The binder covers a surface formed by two helices and the neighbouring loops of a HEAT repeat domain-containing protein from an unclassified Streptomyces. Leucine, isoleucine, valine and alanine side chains make up much of this patch, with charged residues around them.

Target sequence: MRDGDLLPEITRALLSLAEAPDADVRGEAAAALAGSPDRTPAVADALAVLLGEDNQLVRLEAAYGLALRDDPRTAEAIERVGPLGDGFEHDPRVDGLWRWRWRNGNSPGE

Starting design, a 79-residue helical minibinder: MSREESAARLILLLARAREPELLEEAARIARERGMSLEEVAAEILEEVGGRDAVRLLRGEASREEFREFLRRYRRRRRR

Predicted complex (target, then binder):
Amino acid sequence: MRDGDLLPEITRALLSLAEAPDADVRGEAAAALAGSPDRTPAVADALAVLLGEDNQLVRLEAAYGLALRDDPRTAEAIERVGPLGDGFEHDPRVDGLWRWRWRNGNSPGE
Amino acid sequence: MSREESAARLILLLARAREPELLEEAARIARERGMSLEEVAAEILEEVGGRDAVRLLRGEASREEFREFLRRYRRRRRR
Repeated sequence: MRDGDLLPEITRALLSLAEAPDADVRGEAAAALAGSPDRTPAVADALAVLLGEDNQLVRLEAAYGLALRDDPRTAEAIERVGPLGDGFEHDPRVDGLWRWRWRNGNSPGE
Repeated sequence: MSREESAARLILLLARAREPELLEEAARIARERGMSLEEVAAEILEEVGGRDAVRLLRGEASREEFREFLRRYRRRRRR
């Protein structure tokens, strides 16, 4: 009931974990940040950094998080995910990236 | 596993499990006490201790069990 917007405390912790030395921790942080309701630039910037992760699924999470925010880096993010194998045809993250790309692929720079 | 690593895993467990109310409650405690969320997570694990802390980090504790751990943690510091 109070103005219990506790998002800043949660976001700060997740941002710190996105830079942890353990790649599994960074990957879990990517998923948490992508799904976060925090729409501030700090989260988008962290997702962009996570596009450099070796794990393709982590890059997918980061790209999806950027797409949800309509971030201008989303086009590059989709390329950095790379080709996905079978089993992703119904993945909601892939579907979201595809919709973002379709919506933005008709821009004047086509 | 270090104190910092255990705290990190608990935070991520709660975030991954989509337990927004539990993660928010831990964050509220942190704000009330002037602590970081990581410090609160570490203290919760120290309060439960032993096998319960291991179960918690493995995601084997129910939502209701975690709420009880939080209630115990909140009570003990102020008494």

All structures and changes in binding here come from prediction, not measurement. Each design mutates the incumbent, the best binder so far, and is compared with it.

## Design 1: R9L

Arg9, in the binder's first helix, only grazes the target's Asp22. Replacing it with leucine is predicted to be highly damaging. Leu9 finds no lasting partner. Losing a positive charge near the aspartate may matter, but so faint a contact hardly explains the size of the effect.

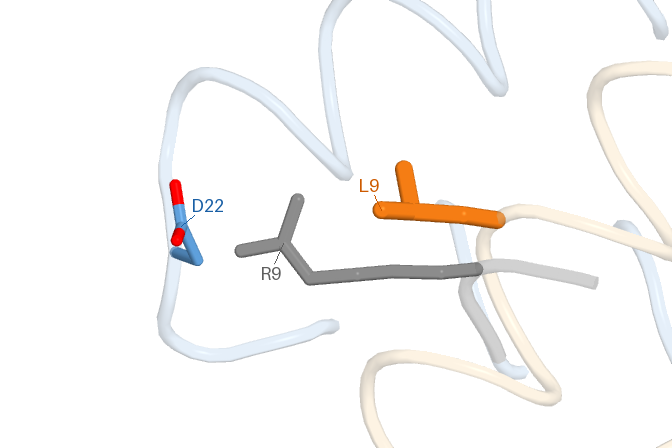
R9L beside the target's Asp22, with the old side chain in gray, the new one in orange and target residues in blue. Throughout, dashed lines are the polar contacts of just the one model drawn; the description keeps to bonds found in a majority of the models.

## Design 2: M35E + D52R

Neither Met35, in a binder loop, nor Asp52, in its fourth helix, keeps contact with the target. The pair is predicted to be very damaging. Glu35 brushes the target's Glu9, while Arg52 stays off the interface. Repulsion between the glutamates is possible, but these sparse contacts leave the cause open.

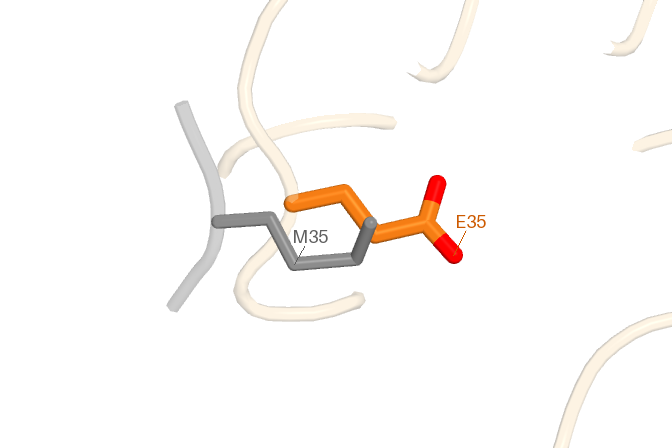
M35E, with no target residue near enough to be drawn.

## Design 3: A8H

Ala8, in the binder's first helix, rests against the target's Leu17. Histidine here is predicted to be damaging. It still touches Leu17 and adds no other partner, suggesting that a ring fits this spot less well than a methyl group.

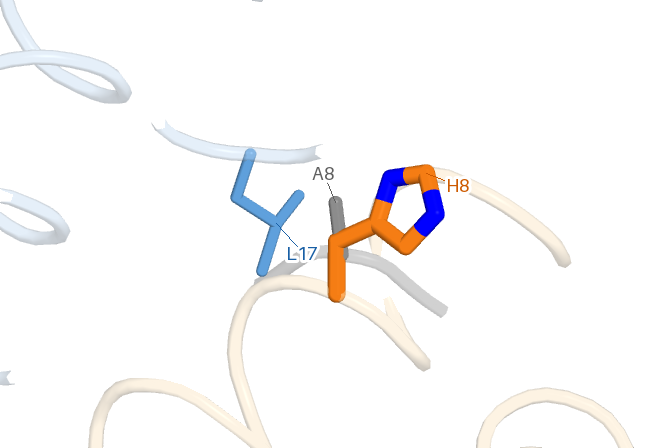
A8H next to the target's Leu17.

## Design 4: L12I

Leu12, one turn along the same binder helix, nestles among the target's Leu17, Val25, Glu28 and Ala29. The prediction for isoleucine is severe damage. Ile12 keeps Leu17 and Glu28 but loses Val25 and Ala29. The two side chains are isomers, so shape is the likely issue: isoleucine branches nearer the backbone and seems unable to fill the same hollow.

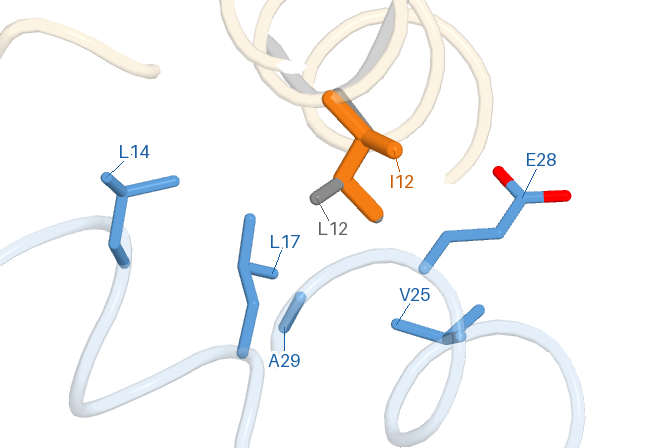
L12I among the target's Leu14, Leu17, Val25, Glu28 and Ala29.

## Design 5: L12I + E38D

The same replacement of Leu12 now comes with a shortening of Glu38, which forms a salt bridge from the binder's third helix to the target's Arg12. This too is predicted to be highly damaging. Ile12 again misses Val25 and Ala29 on the target, and Asp38 loses the bridge. Since L12I is so costly alone, the share due to E38D is unclear.

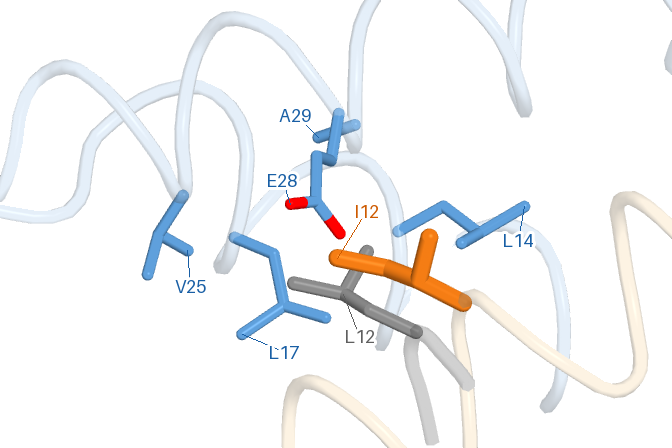
L12I in the double mutant, with the target's Leu14, Leu17, Val25, Glu28 and Ala29.

## Design 6: R31Y

From the binder's second helix, Arg31 forms a salt bridge with the target's Glu9, hydrogen-bonds to the backbone of Asp5 and lies against Leu6. Tyrosine is predicted to be damaging. Tyr31 trades all of this for contact with the target's Met1. Binder Leu37 gains a backbone hydrogen bond to Glu9, but binder Glu38 also comes close to that acid. The arginine's charge probably suits this acidic edge better than a neutral ring.

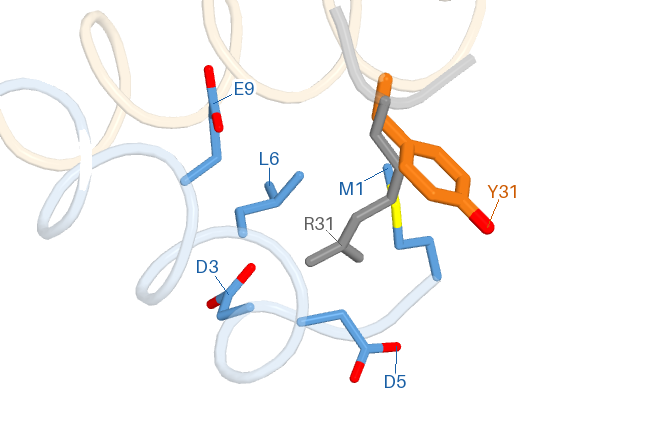
R31Y near the target's Met1, Asp3, Asp5, Leu6 and Glu9.

## Design 7: L12Y + R28F

Aromatic rings replace binder Leu12, in its hollow beside the target's Leu17 and Val25, and binder Arg28, which leans from the second helix on the target's Leu6. Heavy damage is predicted. The binder cannot be placed reliably, so no new contacts can be read. Tyrosine may fit the hollow poorly, though either mutation could be responsible.

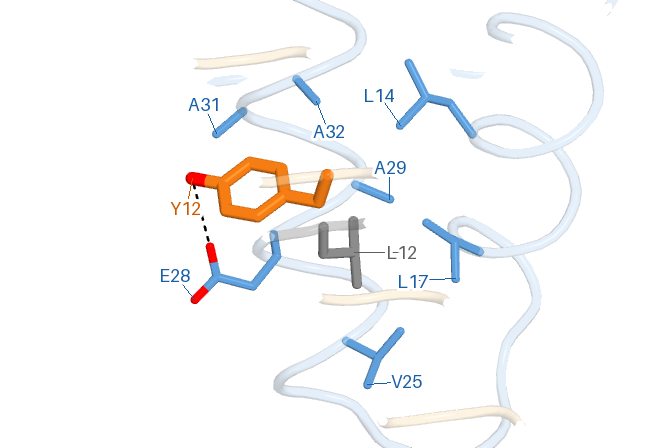
L12Y with the target's Leu14, Leu17, Val25, Glu28, Ala29, Ala31 and Ala32.

## Design 8: P20M

Pro20, early in the binder's second helix, has no regular partner on the target. Methionine is predicted to be advantageous, and this design becomes the incumbent. Met20 reaches the target's Ile10 and Pro37, so its flexible, nonpolar chain plausibly covers hydrophobic surface that proline cannot. Elsewhere, binder Glu24 meets the target's Leu6, while binder Ile11 and Ala27 part from the target's Leu17 and Ile10, respectively.

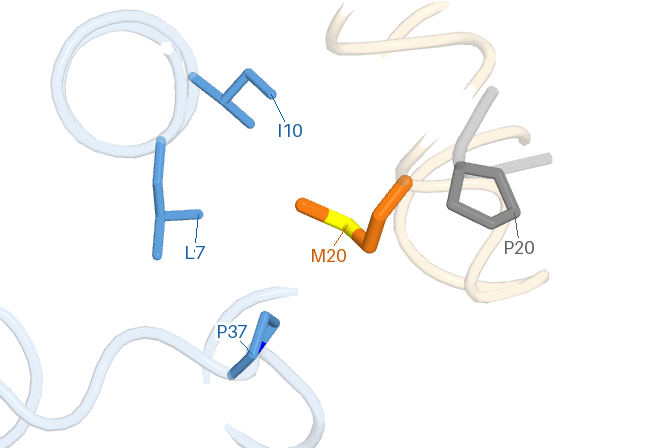
P20M beside the target's Leu7, Ile10 and Pro37.

## Design 9: L12M + A27I

In the new incumbent, Leu12 touches the target's Leu17, Glu28 and Ala29, and Ala27, in the second helix, touches the target's Leu6. Changing both is predicted to be severely damaging. No dependable arrangement of the complex emerges. Both replacements are hydrophobic, which hints at a problem of fit without showing where.

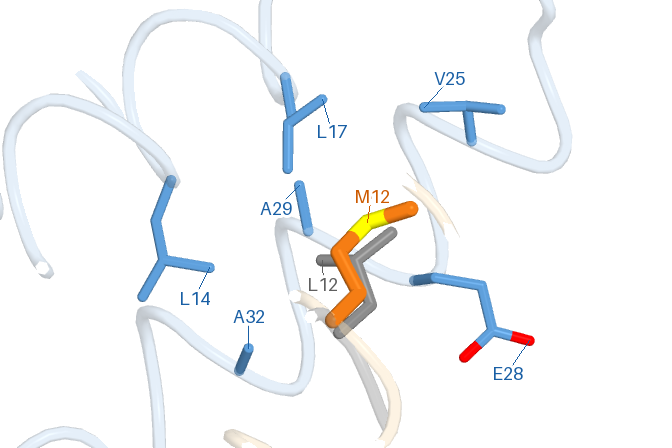
L12M among the target's Leu14, Leu17, Val25, Glu28, Ala29 and Ala32.

## Design 10: R16H + R18N

Arg16, in the binder's first helix, lies along the target's Glu28, Ala31 and Ala32 and forms a salt bridge with the glutamate. Arg18, in the following loop, touches the target's Gly35 and hydrogen-bonds to its backbone. The double mutation is predicted to be damaging. Neither His16 nor Asn18 stays engaged, probably because these shorter, largely uncharged side chains lack arginine's reach. Their separate costs are unknown.

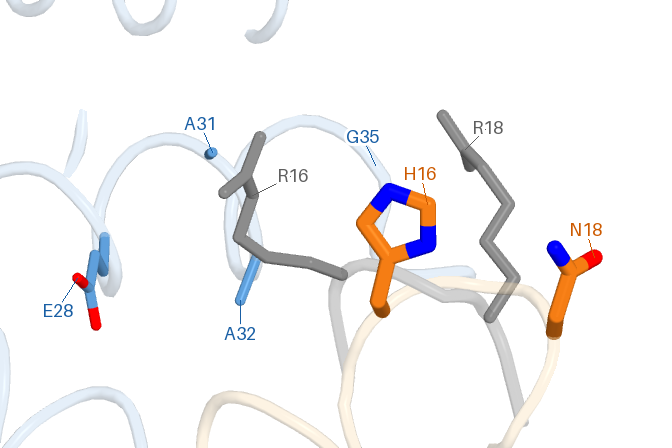
R16H + R18N with the target's Glu28, Ala31, Ala32 and Gly35.

## Design 11: A15R + M20L

Ala15, in the binder's first helix, meets the target's Leu14, while binder Met20 lies against the target's Ile10 and Pro37. Together these mutations are predicted to be highly damaging. The modelled placement is too uncertain to interpret. Putting a charge against a leucine could be costly, but M20L may also contribute.

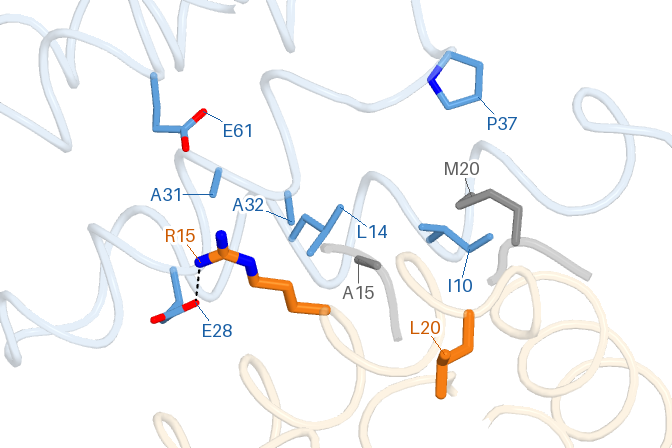
A15R + M20L with the target's Ile10, Leu14, Glu28, Ala31, Ala32, Pro37 and Glu61.

## Design 12: A15W + R28I

Binder Ala15, against the target's Leu14, changes along with binder Arg28, which touches the target's Leu6 and sits near its like-charged Arg2. The combination is predicted to be advantageous and is carried forward, with Met20, as the incumbent.

The binder shifts, and Trp15 spreads across the target's Leu6, Ile10, Leu14, Ala32 and Ser36. Ile28 only skims the target's Leu7, and binder Glu24 gains a salt bridge to Arg2. Binder Ile11 and Leu12 recover the target's Leu17 and Val25, respectively, while binder Met20 leaves Ile10 and binder Arg16 leaves Ala31 and Ala32. Burying the broad indole ring and relieving charge repulsion could both help, and neither mutation is tested alone.

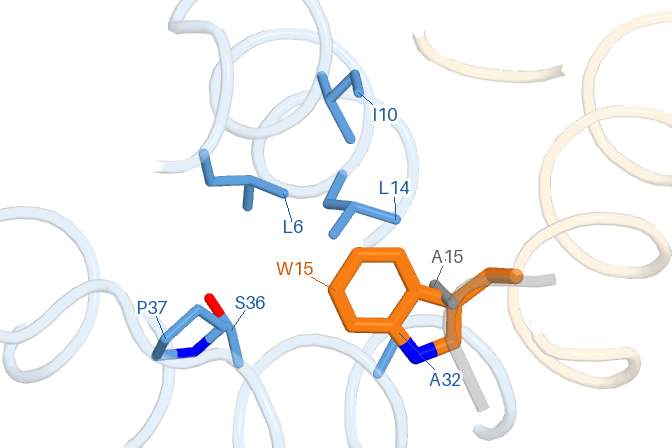
A15W among the target's Leu6, Ile10, Leu14, Ala32, Ser36 and Pro37.

## Design 13: A27K

Binder Ala27 now sits against the target's Ile10. Lysine is predicted to be very damaging. The binder adopts a different position, in which Lys27 has no consistent partner. A long, charged side chain probably cannot be accommodated where alanine meets this nonpolar surface.

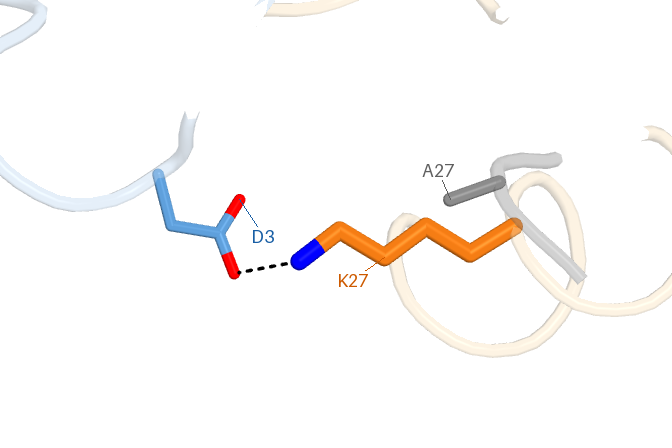
A27K and the target's Asp3, with the old binder superimposed on the new pose.

## Design 14: A8W

In this incumbent, Ala8 touches both Leu17 and Val25 of the target. For tryptophan, the prediction is severe damage. Trp8 keeps Leu17 but exchanges Val25 for Ala20 and Pro21, and the salt bridge from binder Glu24 to the target's Arg2 disappears. As with histidine, the ring seems too bulky, even though it finds new neighbours.

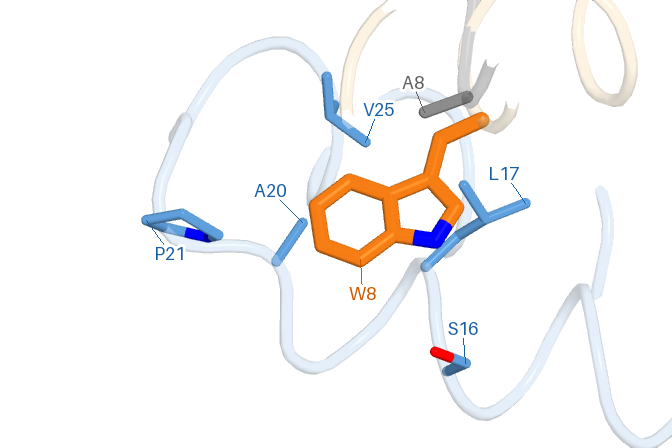
A8W with the target's Ser16, Leu17, Ala20, Pro21 and Val25.

## Design 15: I11A + A27L

Binder Ile11, in the first helix against the target's Leu17, shrinks, while binder Ala27, against the target's Ile10, grows. The exchange is predicted to be highly damaging. No trustworthy binding position is found. Lost packing at 11 and crowding at 27 are both plausible, and crowding would agree with the isoleucine and lysine designs.

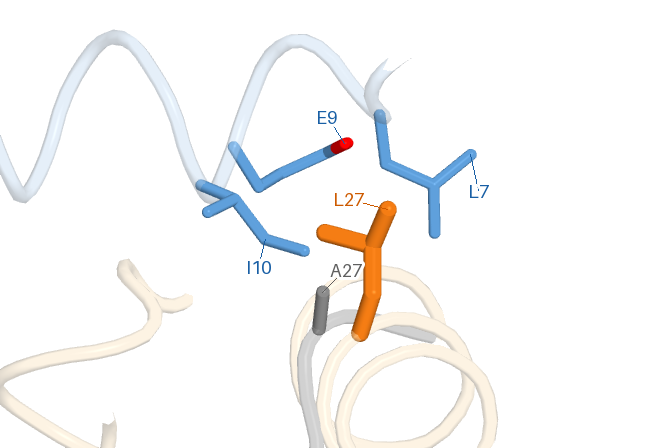
A27L near the target's Leu7, Glu9 and Ile10, with the variant overlaid on the earlier design's pose.

## Design 16: E38P

Binder Glu38 now touches the target's Ala13 and hydrogen-bonds to Ser16. Proline is predicted to be tolerated, with no real gain, so the incumbent stays. Pro38 keeps Ala13 and gives up the hydrogen bond, while a few contacts around the target's Leu6, Leu7 and Ile10 rearrange. Neither the charge nor that bond appears essential here.

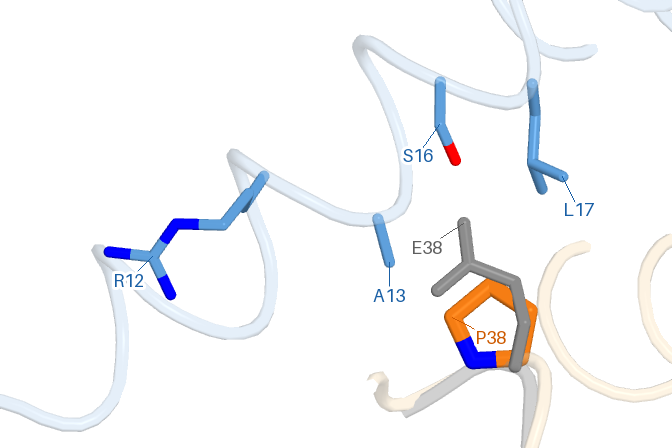
E38P beside the target's Arg12, Ala13, Ser16 and Leu17.

## Design 17: L23F + E38S

Leu23, in the binder's second helix, is in marginal contact with the target's Ile10, and binder Glu38 meets the target's Ala13 and Ser16. This pair is predicted to be severely damaging. Phe23 presses on Ile10, Ser38 merely brushes the target's Glu9, and the binder shifts, separating its Ile11 from the target's Leu17 and its Leu12 from Val25. Given the proline result, the lost hydrogen bond is an unlikely explanation. The larger ring or the lost Ala13 contact may be to blame.

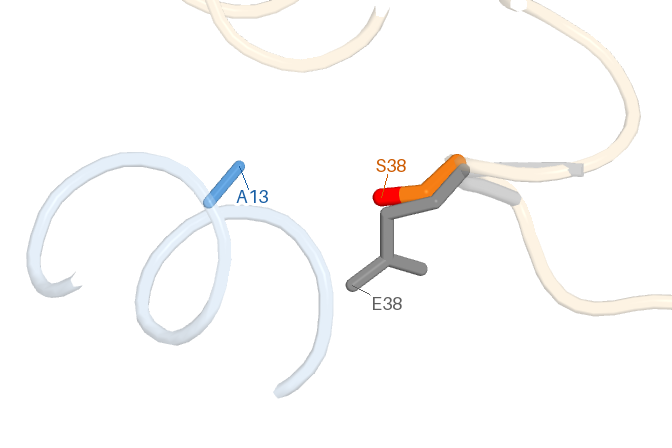
E38S and the target's Ala13, with the old binder superimposed on the new pose.

## Design 18: L12M + E38I

Binder Leu12 contacts the target's Leu17, Val25 and Glu28, and binder Glu38 again starts at the target's Ala13 and Ser16. These mutations are predicted to be damaging. In a shifted complex, Met12 adds the target's Leu14 and Ala32 but loses Val25, and Ile38 keeps only Ala13. A new salt bridge from binder Arg9 to the target's Glu28 evidently does not compensate. Losing Val25 echoes L12I, although the two mutations cannot be separated.

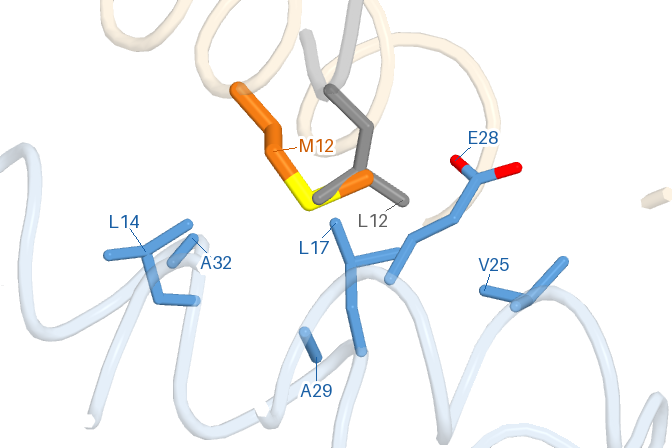
L12M with the target's Leu14, Leu17, Val25, Glu28, Ala29 and Ala32.

## Design 19: A8F

Phenylalanine replaces binder Ala8, which lies against the target's Leu17 and Val25. It is predicted to be highly damaging. Phe8 touches Ser16 and Leu17 but not Val25, and binder Ile11, Leu12 and Trp15 lose the target's Leu17, Val25 and Leu6, respectively. Even a wholly nonpolar ring seems to unseat the first helix, pointing to size as the limit at this position.

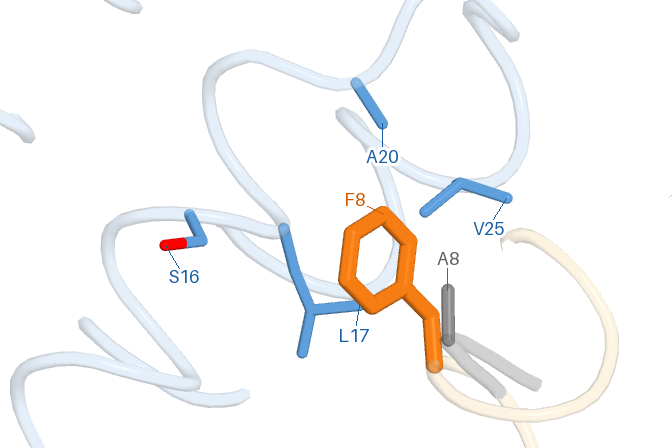
A8F with the target's Ser16, Leu17, Ala20 and Val25.

## The final design and the target's preferences

The best overall is design 12, which carries A15W + P20M + R28I. It is predicted to bind far better than the starting design, and its modelled interface is confident.

Final sequence: MSREESAARLILLLWRAREMELLEEAAIIARERGMSLEEVAAEILEEVGGRDAVRLLRGEASREEFREFLRRYRRRRRR

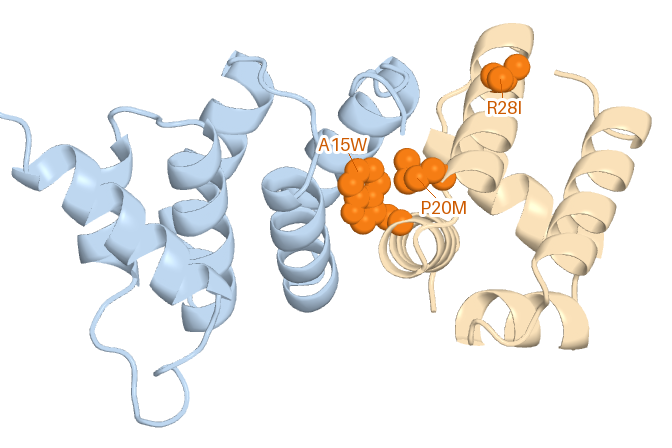
The final complex, with the target in pale blue, the binder in pale orange and the side chains that differ from the start as orange spheres.

The predictions favor a closely fitted hydrophobic face on the binder's first helix. Small Ala8, together with Ile11 and Leu12, surrounds the target's Leu17, with Ala8 and Leu12 also reaching Val25. Position 15 has room for tryptophan, which spans the target's Leu6, Ile10, Leu14 and Ala32. Binder Ala27 and Leu37 cover the target's Ile10. Met20 is favored over proline, although it is not a main contact in the final complex, and Ile28 is supported only in combination with Trp15.

Around this core, the predictions favor complementary charges: binder Arg9, Arg16 and Arg31 opposite the target's Asp22, Glu28 and Glu9, respectively, and binder Glu24 opposite the target's Arg2. Position 38 accepts glutamate or proline against the target's Ala13.

They argue against rings at binder position 8, replacing Leu12 even with its isomer, and giving up the arginines at 9 and 31 or the pair at 16 and 18. Larger residues at 27 also look unfavorable, though only lysine is tested alone.